Researcher: This site on a gammaproteobacterial integrase mixes exposed hydrophobic side chains with both acids and bases. How does an antibody Fv match such a surface?

Target: MSKELSLAAENGAEVSELPNGLSFNASTGQWRAQYKGQRITYSTARYGDMAKDLAHSALKRMLAGNFDPVADDLLLKYSWRMDDAATQLGLSLGQLRQWMLTGIVNGKEIRSPKRDVQGVDRISGHELMMAQERLRLE

Starting Fv: VH: QVQLVQSGAEVKKPGSSVKVSCKASGYIFINFAISWVRQAPGQGLEWIGGIIPINGGTNYNAKFQGRVTITVDKSTTTAYMELSSLRSEDTAVYFCARGIGLGLRGVFPVWGQGTTVTVSS VL: DIQMTQSPSSLSASVGDRVTITCKASQSVSNSLAWYQQKPGKAPKFLIYAASNRLSGVPDRFSGSGSGTDFTLTISSLQPEDFATYFCQQTYSSPTTFGQGTKLEIK

Predicted structure:
Amino acid sequence: MSKELSLAAENGAEVSELPNGLSFNASTGQWRAQYKGQRITYSTARYGDMAKDLAHSALKRMLAGNFDPVADDLLLKYSWRMDDAATQLGLSLGQLRQWMLTGIVNGKEIRSPKRDVQGVDRISGHELMMAQERLRLE
Amino acid sequence: QVQLVQSGAEVKKPGSSVKVSCKASGYIFINFAISWVRQAPGQGLEWIGGIIPINGGTNYNAKFQGRVTITVDKSTTTAYMELSSLRSEDTAVYFCARGIGLGLRGVFPVWGQGTTVTVSS
Amino acid sequence: DIQMTQSPSSLSASVGDRVTITCKASQSVSNSLAWYQQKPGKAPKFLIYAASNRLSGVPDRFSGSGSGTDFTLTISSLQPEDFATYFCQQTYSSPTTFGQGTKLEIK
């Protein structure tokens, strides 16, 4: 299963064991979530390995009646002040800065939104969304 | 679909209080701050304050501090704004608005339909 | 508080015209500036965030520009449905503040 998914994603082929409503388009390199006329895509060029997880998370929200495409779009594109980003992640500002310095949050090694905090006062929404999803998966 | 549905119009006397409700649906309520914004007749928009539903944290515009209370009921996914010691200058349309996340310094992509509050003797 | 001053306060224009509305902040707000459209009796409609980013579904005839203290909203070819009042909003500091509005009327 995971080897076939990895090879299919690498080659751009659609994988046979995906949940209904989750798909990959090899020609565009995009993962898509779709349910009852709702649709969103995440590019592997931009999100790498996380593109599938982001699409799957969106599909779960669609199925639960909690999908808000405006919020997902804005989260990706908005430039977040560090204190607001910390609030969004459920962390104190100090915890977020420590995570960005050390790579450790909640006692675990998890890739931070940015590696270097020196002079950083903002996080892009795309960095924030990827970090939020990494925390959710742990 | 994301919706904010507000309570109906109110006519109040000076010195009284008004409490406006804002019922949210179509999204995970505790993940987004709710703000209240008003618009006096023929005037611009004025931010009153907001609340972060996950922890109940509030922030109020200093102009309204001491007269306004913003609350949420998580079980009914409803936010409330209560404004006391009403004056004729408080006559306005009151909107609830949802932010893009838990921060109160943000844009408002979703608005309620507005609640007209008229303060007259 | 950061004051947001719009100009003009009102203007008349014809369908097909190019319209520019300006918004000036009393101190720098970086790019933390949004634009809204409001029709009479309705809630504001969110158009543009971070000075220049259109919300999905907003027609591309709407464009925003600027940073720091000086911002513009441009409608490149005015349509009948664009006659409304437009507000800017700074989201840089609390309290968030709005411009006084620019009323766009049909000529």

Modeller: All structures and binding effects here come from computation rather than experiment. Numbering runs sequentially along each chain. Antibody residues are marked heavy or light; the rest are the target's.

Researcher: The first trial is heavy P109W + light S32W. The proline rests on V70, and the serine grazes R122.

Modeller: The pair is expected to reduce affinity, so the start remains the current lead. No reliable binding arrangement emerges. Either tryptophan might be too bulky.

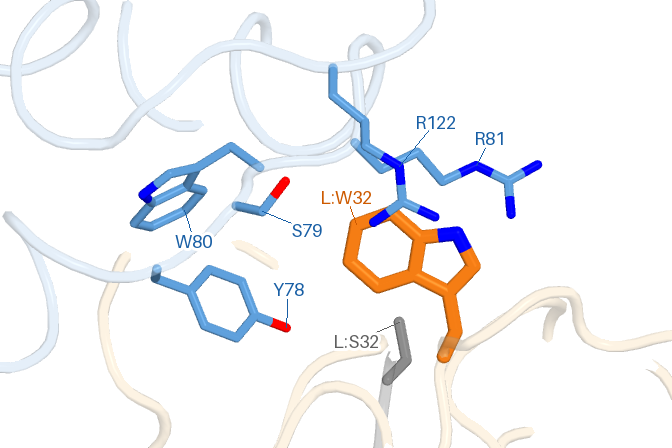
Light S32W near target Y78, W80, R81 and R122, with the old side chain gray, the new orange and target residues blue. Here and below, any dashes link polar atoms that lie close in one sampled model; the description keeps to bonds found in a majority of the models.

Researcher: What about heavy G103K? This CDR-H3 glycine only brushes D84.

Modeller: The modelled interaction gets stronger, and the mutation is kept. Lysine lies against D84, probably supplying both contact surface and a complementary charge. Heavy I100 also reaches L75, though packing on R81 and K77 is lost.

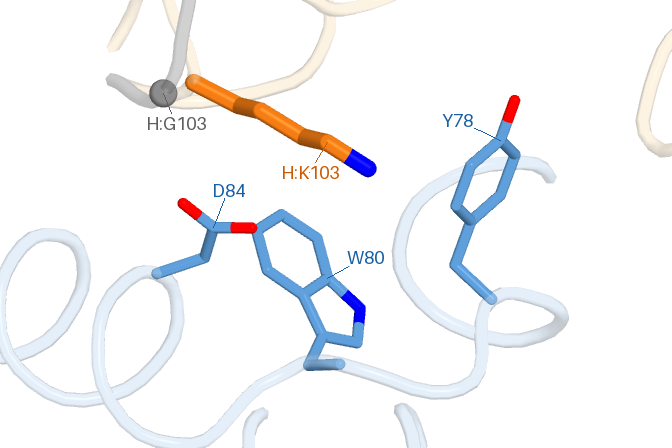
Heavy G103K near target Y78, W80 and D84.

Researcher: Next is heavy G26N+L102I. The glycine skims G65, N66 and F67; the leucine sits against T87 and Q88, with a backbone hydrogen bond to Q88.

Modeller: This is expected to reduce affinity sharply, and the complex becomes uncertain. The glycine's flexibility may matter, or isoleucine's branching near the backbone may fit poorly.

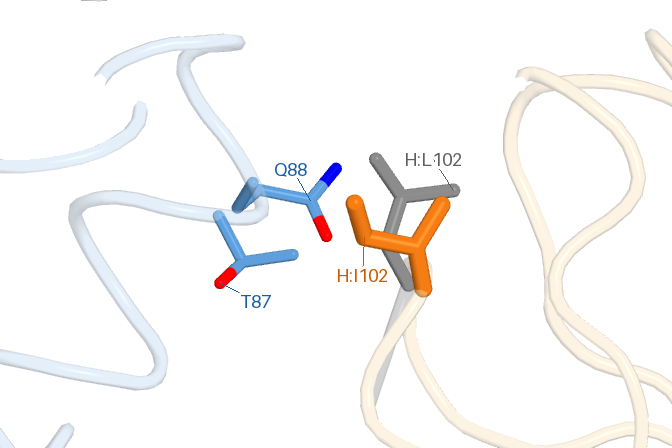
Heavy L102I near target T87 and Q88.

Researcher: And light L55D, where the CDR-L2 leucine meets L74?

Modeller: The modelled interaction weakens. Aspartate loses L74 and hardly reaches V70. A charge probably suits this hydrophobic patch badly, and a new salt bridge from heavy R105 to D83 does not compensate.

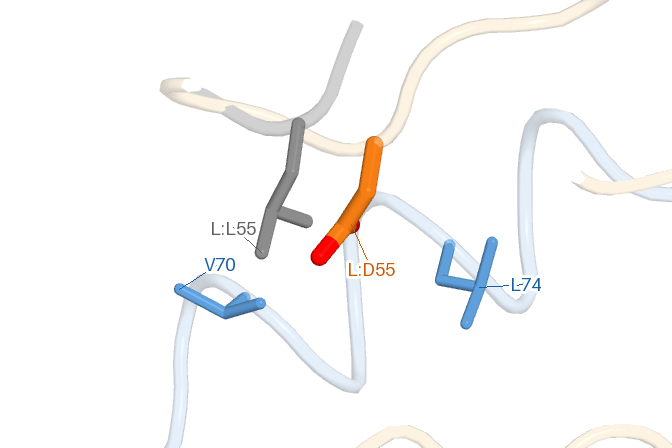
Light L55D near target V70 and L74.

Researcher: Light Y92H changes a CDR-L3 residue that makes a backbone hydrogen bond to R81.

Modeller: Predicted affinity is about the same, so tyrosine stays. Histidine keeps only a faint contact with R81, suggesting that the bond contributes little.

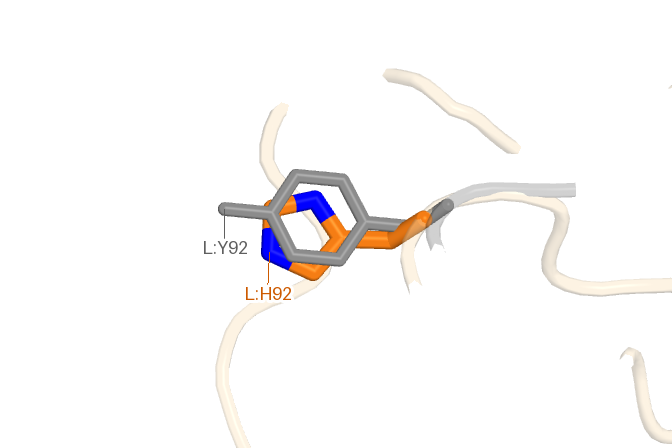
Light Y92H, with no target residue close enough to draw.

Researcher: How about heavy I28A + light S32D? The CDR-H1 isoleucine contacts R61 and N66, while the CDR-L1 serine now has no steady partner.

Modeller: Together they are expected to enhance affinity, and both join the current lead. Aspartate forms a salt bridge with R122, alanine retains N66, and heavy K103 gains Y78. Charge pairing is a plausible cause, though neither mutation is isolated.

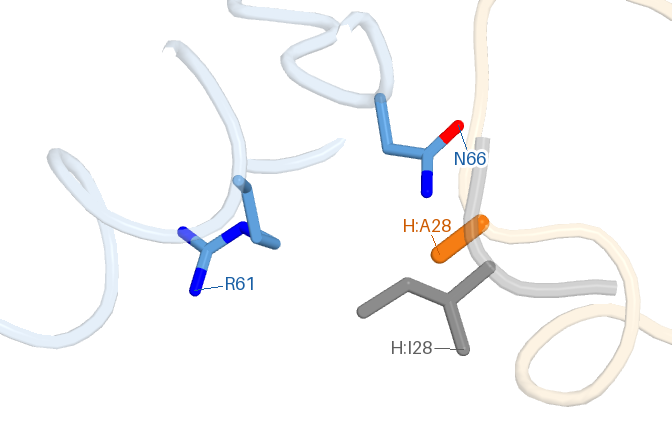
Heavy I28A near target R61 and N66.

Researcher: Heavy R98N+G101Y alters CDR-H3, where the arginine pairs with D68 and the glycine grazes L75 and Q88.

Modeller: The modelled interaction gets much weaker, with no dependable placement of the antibody. Losing the salt bridge, crowding in a ring, or both could be responsible.

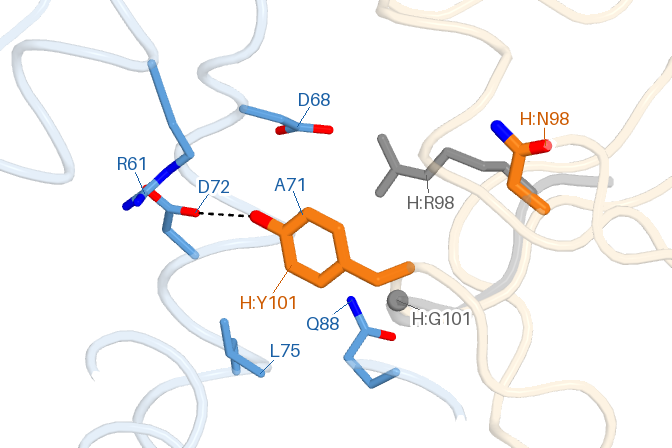
Heavy R98N+G101Y near target D68, A71, L75 and Q88.

Researcher: What of heavy Y27S+A28N? The tyrosine brushes G65, N66 and D68, and the alanine rests on N66.

Modeller: These are expected to reduce affinity. Asparagine still meets N66, but serine misses D68, and heavy I100 loses L75. Perhaps the tyrosine ring helps support CDR-H1.

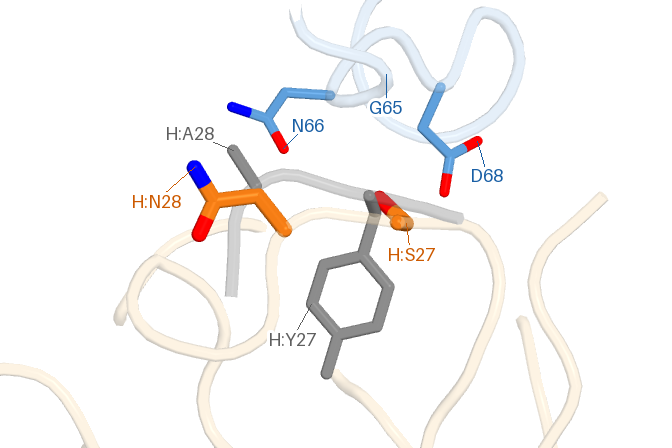
Heavy Y27S+A28N near target G65, N66 and D68.

Researcher: In heavy V107P + light N53D, neither original residue touches the target consistently.

Modeller: The modelled interaction strengthens, and both are carried forward. Proline settles against Y78 and may stiffen CDR-H3. Aspartate finds no partner, though it could attract the target's bases from a distance. Salt bridges from heavy K103 to D84 and heavy R105 to D83 disappear, so contacts explain this only partly.

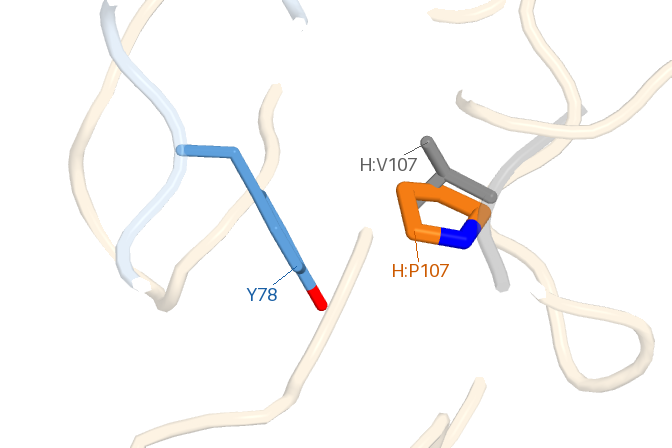
Heavy V107P near target Y78.

Researcher: And heavy G101N alone? The glycine just reaches L75, W80 and Q88.

Modeller: It is expected to reduce affinity, although asparagine presses against Q88 and contacts appear elsewhere. Those gains do not explain the result; the loop may need a backbone shape that glycine adopts more easily.

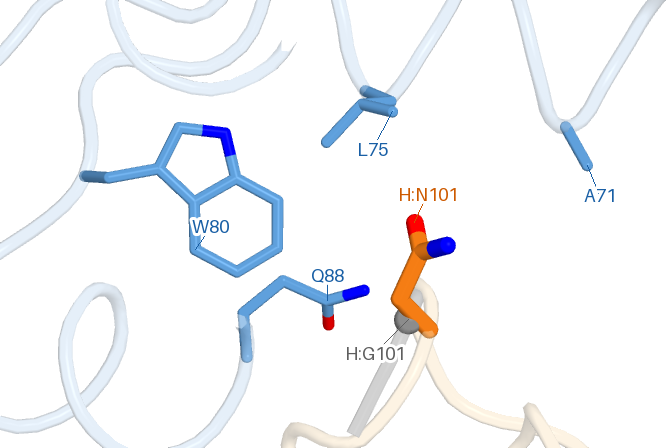
Heavy G101N near target A71, L75, W80 and Q88.

Researcher: Heavy Y27H+P107M replaces the tyrosine skimming G65, N66 and D68, and the proline on Y78.

Modeller: The modelled interaction gets weaker. Methionine keeps Y78, but histidine misses D68, and heavy K103 trades its Y78 hydrogen bond for a D84 salt bridge. Either mutation might loosen its loop.

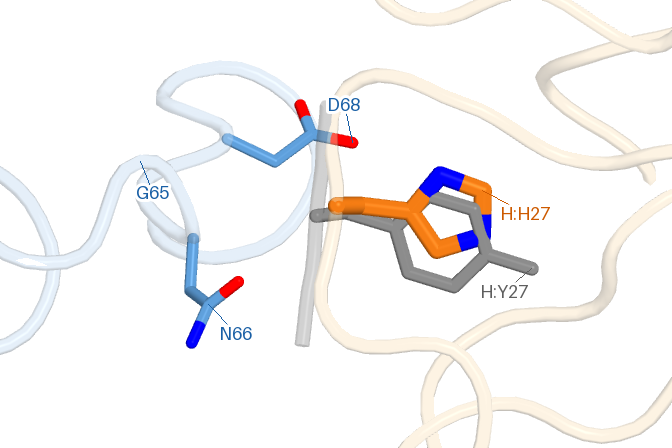
Heavy Y27H near target G65, N66 and D68.

Researcher: What happens with heavy A28T + light S30D? The alanine now only grazes N66, as the serine does R122.

Modeller: Expected affinity is essentially unchanged, and the current lead stands. Threonine brushes R61 and N66, while aspartate forms a salt bridge with R122. That may add little because light D32 already pairs with this arginine.

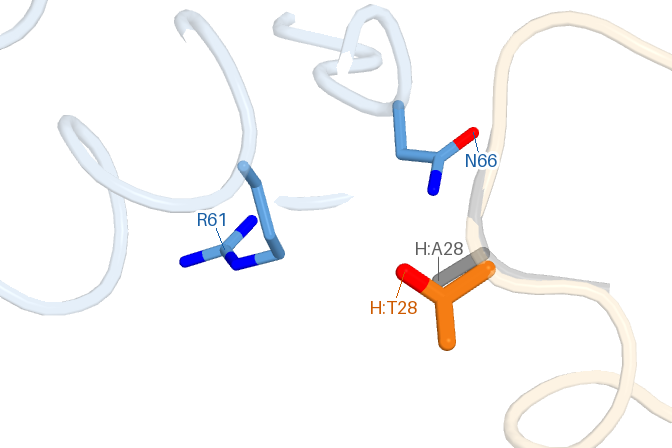
Heavy A28T near target R61 and N66.

Researcher: Heavy A28H + light D32Q changes that same alanine beside N66 and the aspartate bridging to R122.

Modeller: The modelled interaction becomes far weaker. Histidine lies against N66, but glutamine only skims Y78 and R122. The lost salt bridge is the likeliest cause, though histidine may contribute.

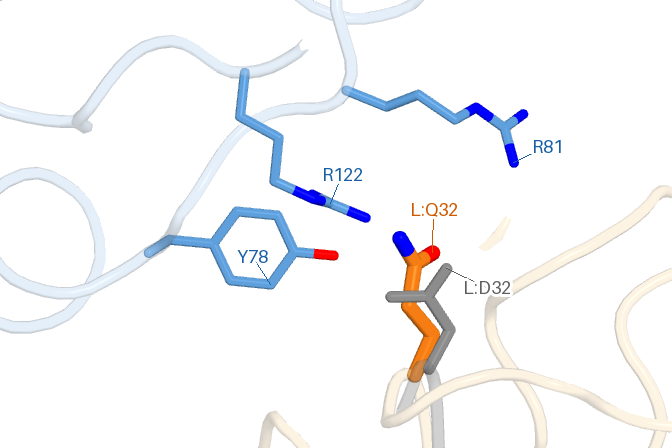
Light D32Q near target Y78, R81 and R122.

Researcher: And heavy G101Q+K103Y? The glycine brushes L75, W80 and Q88; the lysine contacts D84 and hydrogen-bonds to Y78.

Modeller: This is expected to reduce affinity greatly. Glutamine meets L75 and W80, and tyrosine meets W80 and D84, but the positive charge and hydrogen bond are gone, and heavy L102 leaves T87. The added bulk may displace the loop.

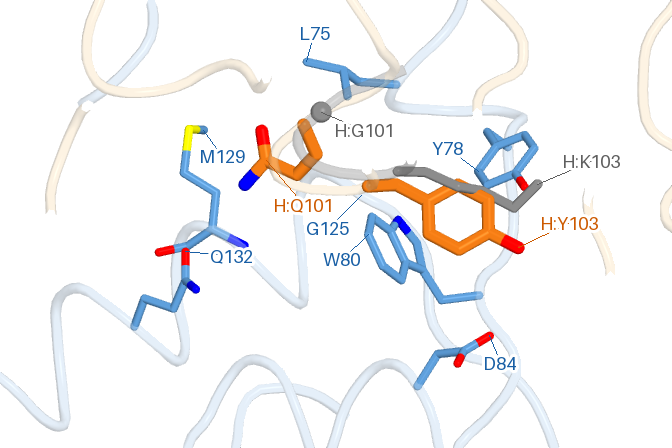
Heavy G101Q+K103Y near target L75, Y78, W80 and D84.

Researcher: Which design comes out best overall?

Modeller: The one carrying heavy I28A+G103K+V107P and light S32D+N53D. Its modelled interaction is far stronger than the start's, and its interface is confidently predicted.

Its sequence: VH: QVQLVQSGAEVKKPGSSVKVSCKASGYAFINFAISWVRQAPGQGLEWIGGIIPINGGTNYNAKFQGRVTITVDKSTTTAYMELSSLRSEDTAVYFCARGIGLKLRGPFPVWGQGTTVTVSS VL: DIQMTQSPSSLSASVGDRVTITCKASQSVSNDLAWYQQKPGKAPKFLIYAASDRLSGVPDRFSGSGSGTDFTLTISSLQPEDFATYFCQQTYSSPTTFGQGTKLEIK

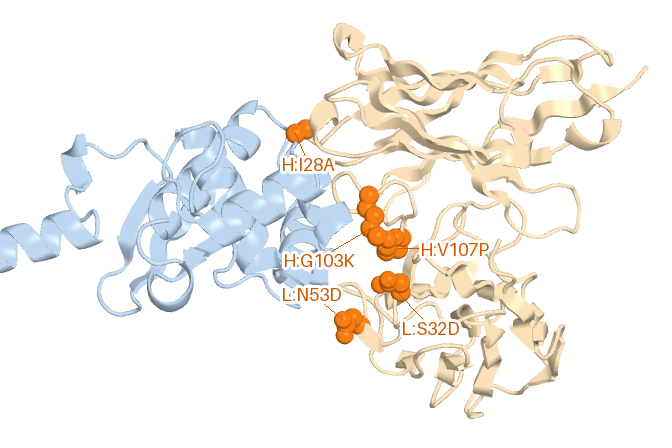
The final complex, with the target pale blue, the binder pale orange and side chains that differ from the start as orange spheres.

Researcher: So what does this target want from a binder?

Modeller: The predictions favor hydrophobic contact flanked by matched charges. Light F46, Y49 and L55 and heavy P109 cover target L74. Heavy I100 and P107 meet target Y78, and heavy L102 lies on target T87 and Q88. Among the charges, they favor bases at heavy 98 for D68 and at heavy 103 and 105 for D84, plus an acid at light 32 for R122; a second acid there brings no evident gain.

They also favor keeping glycine at heavy 101 and avoiding an acid at light 55. Less certainly, since the mutations come in pairs, they disfavor replacing heavy Y27, R98 or L102, or placing tryptophan at heavy 109 and light 32. Extra contacts alone do not ensure higher predicted affinity.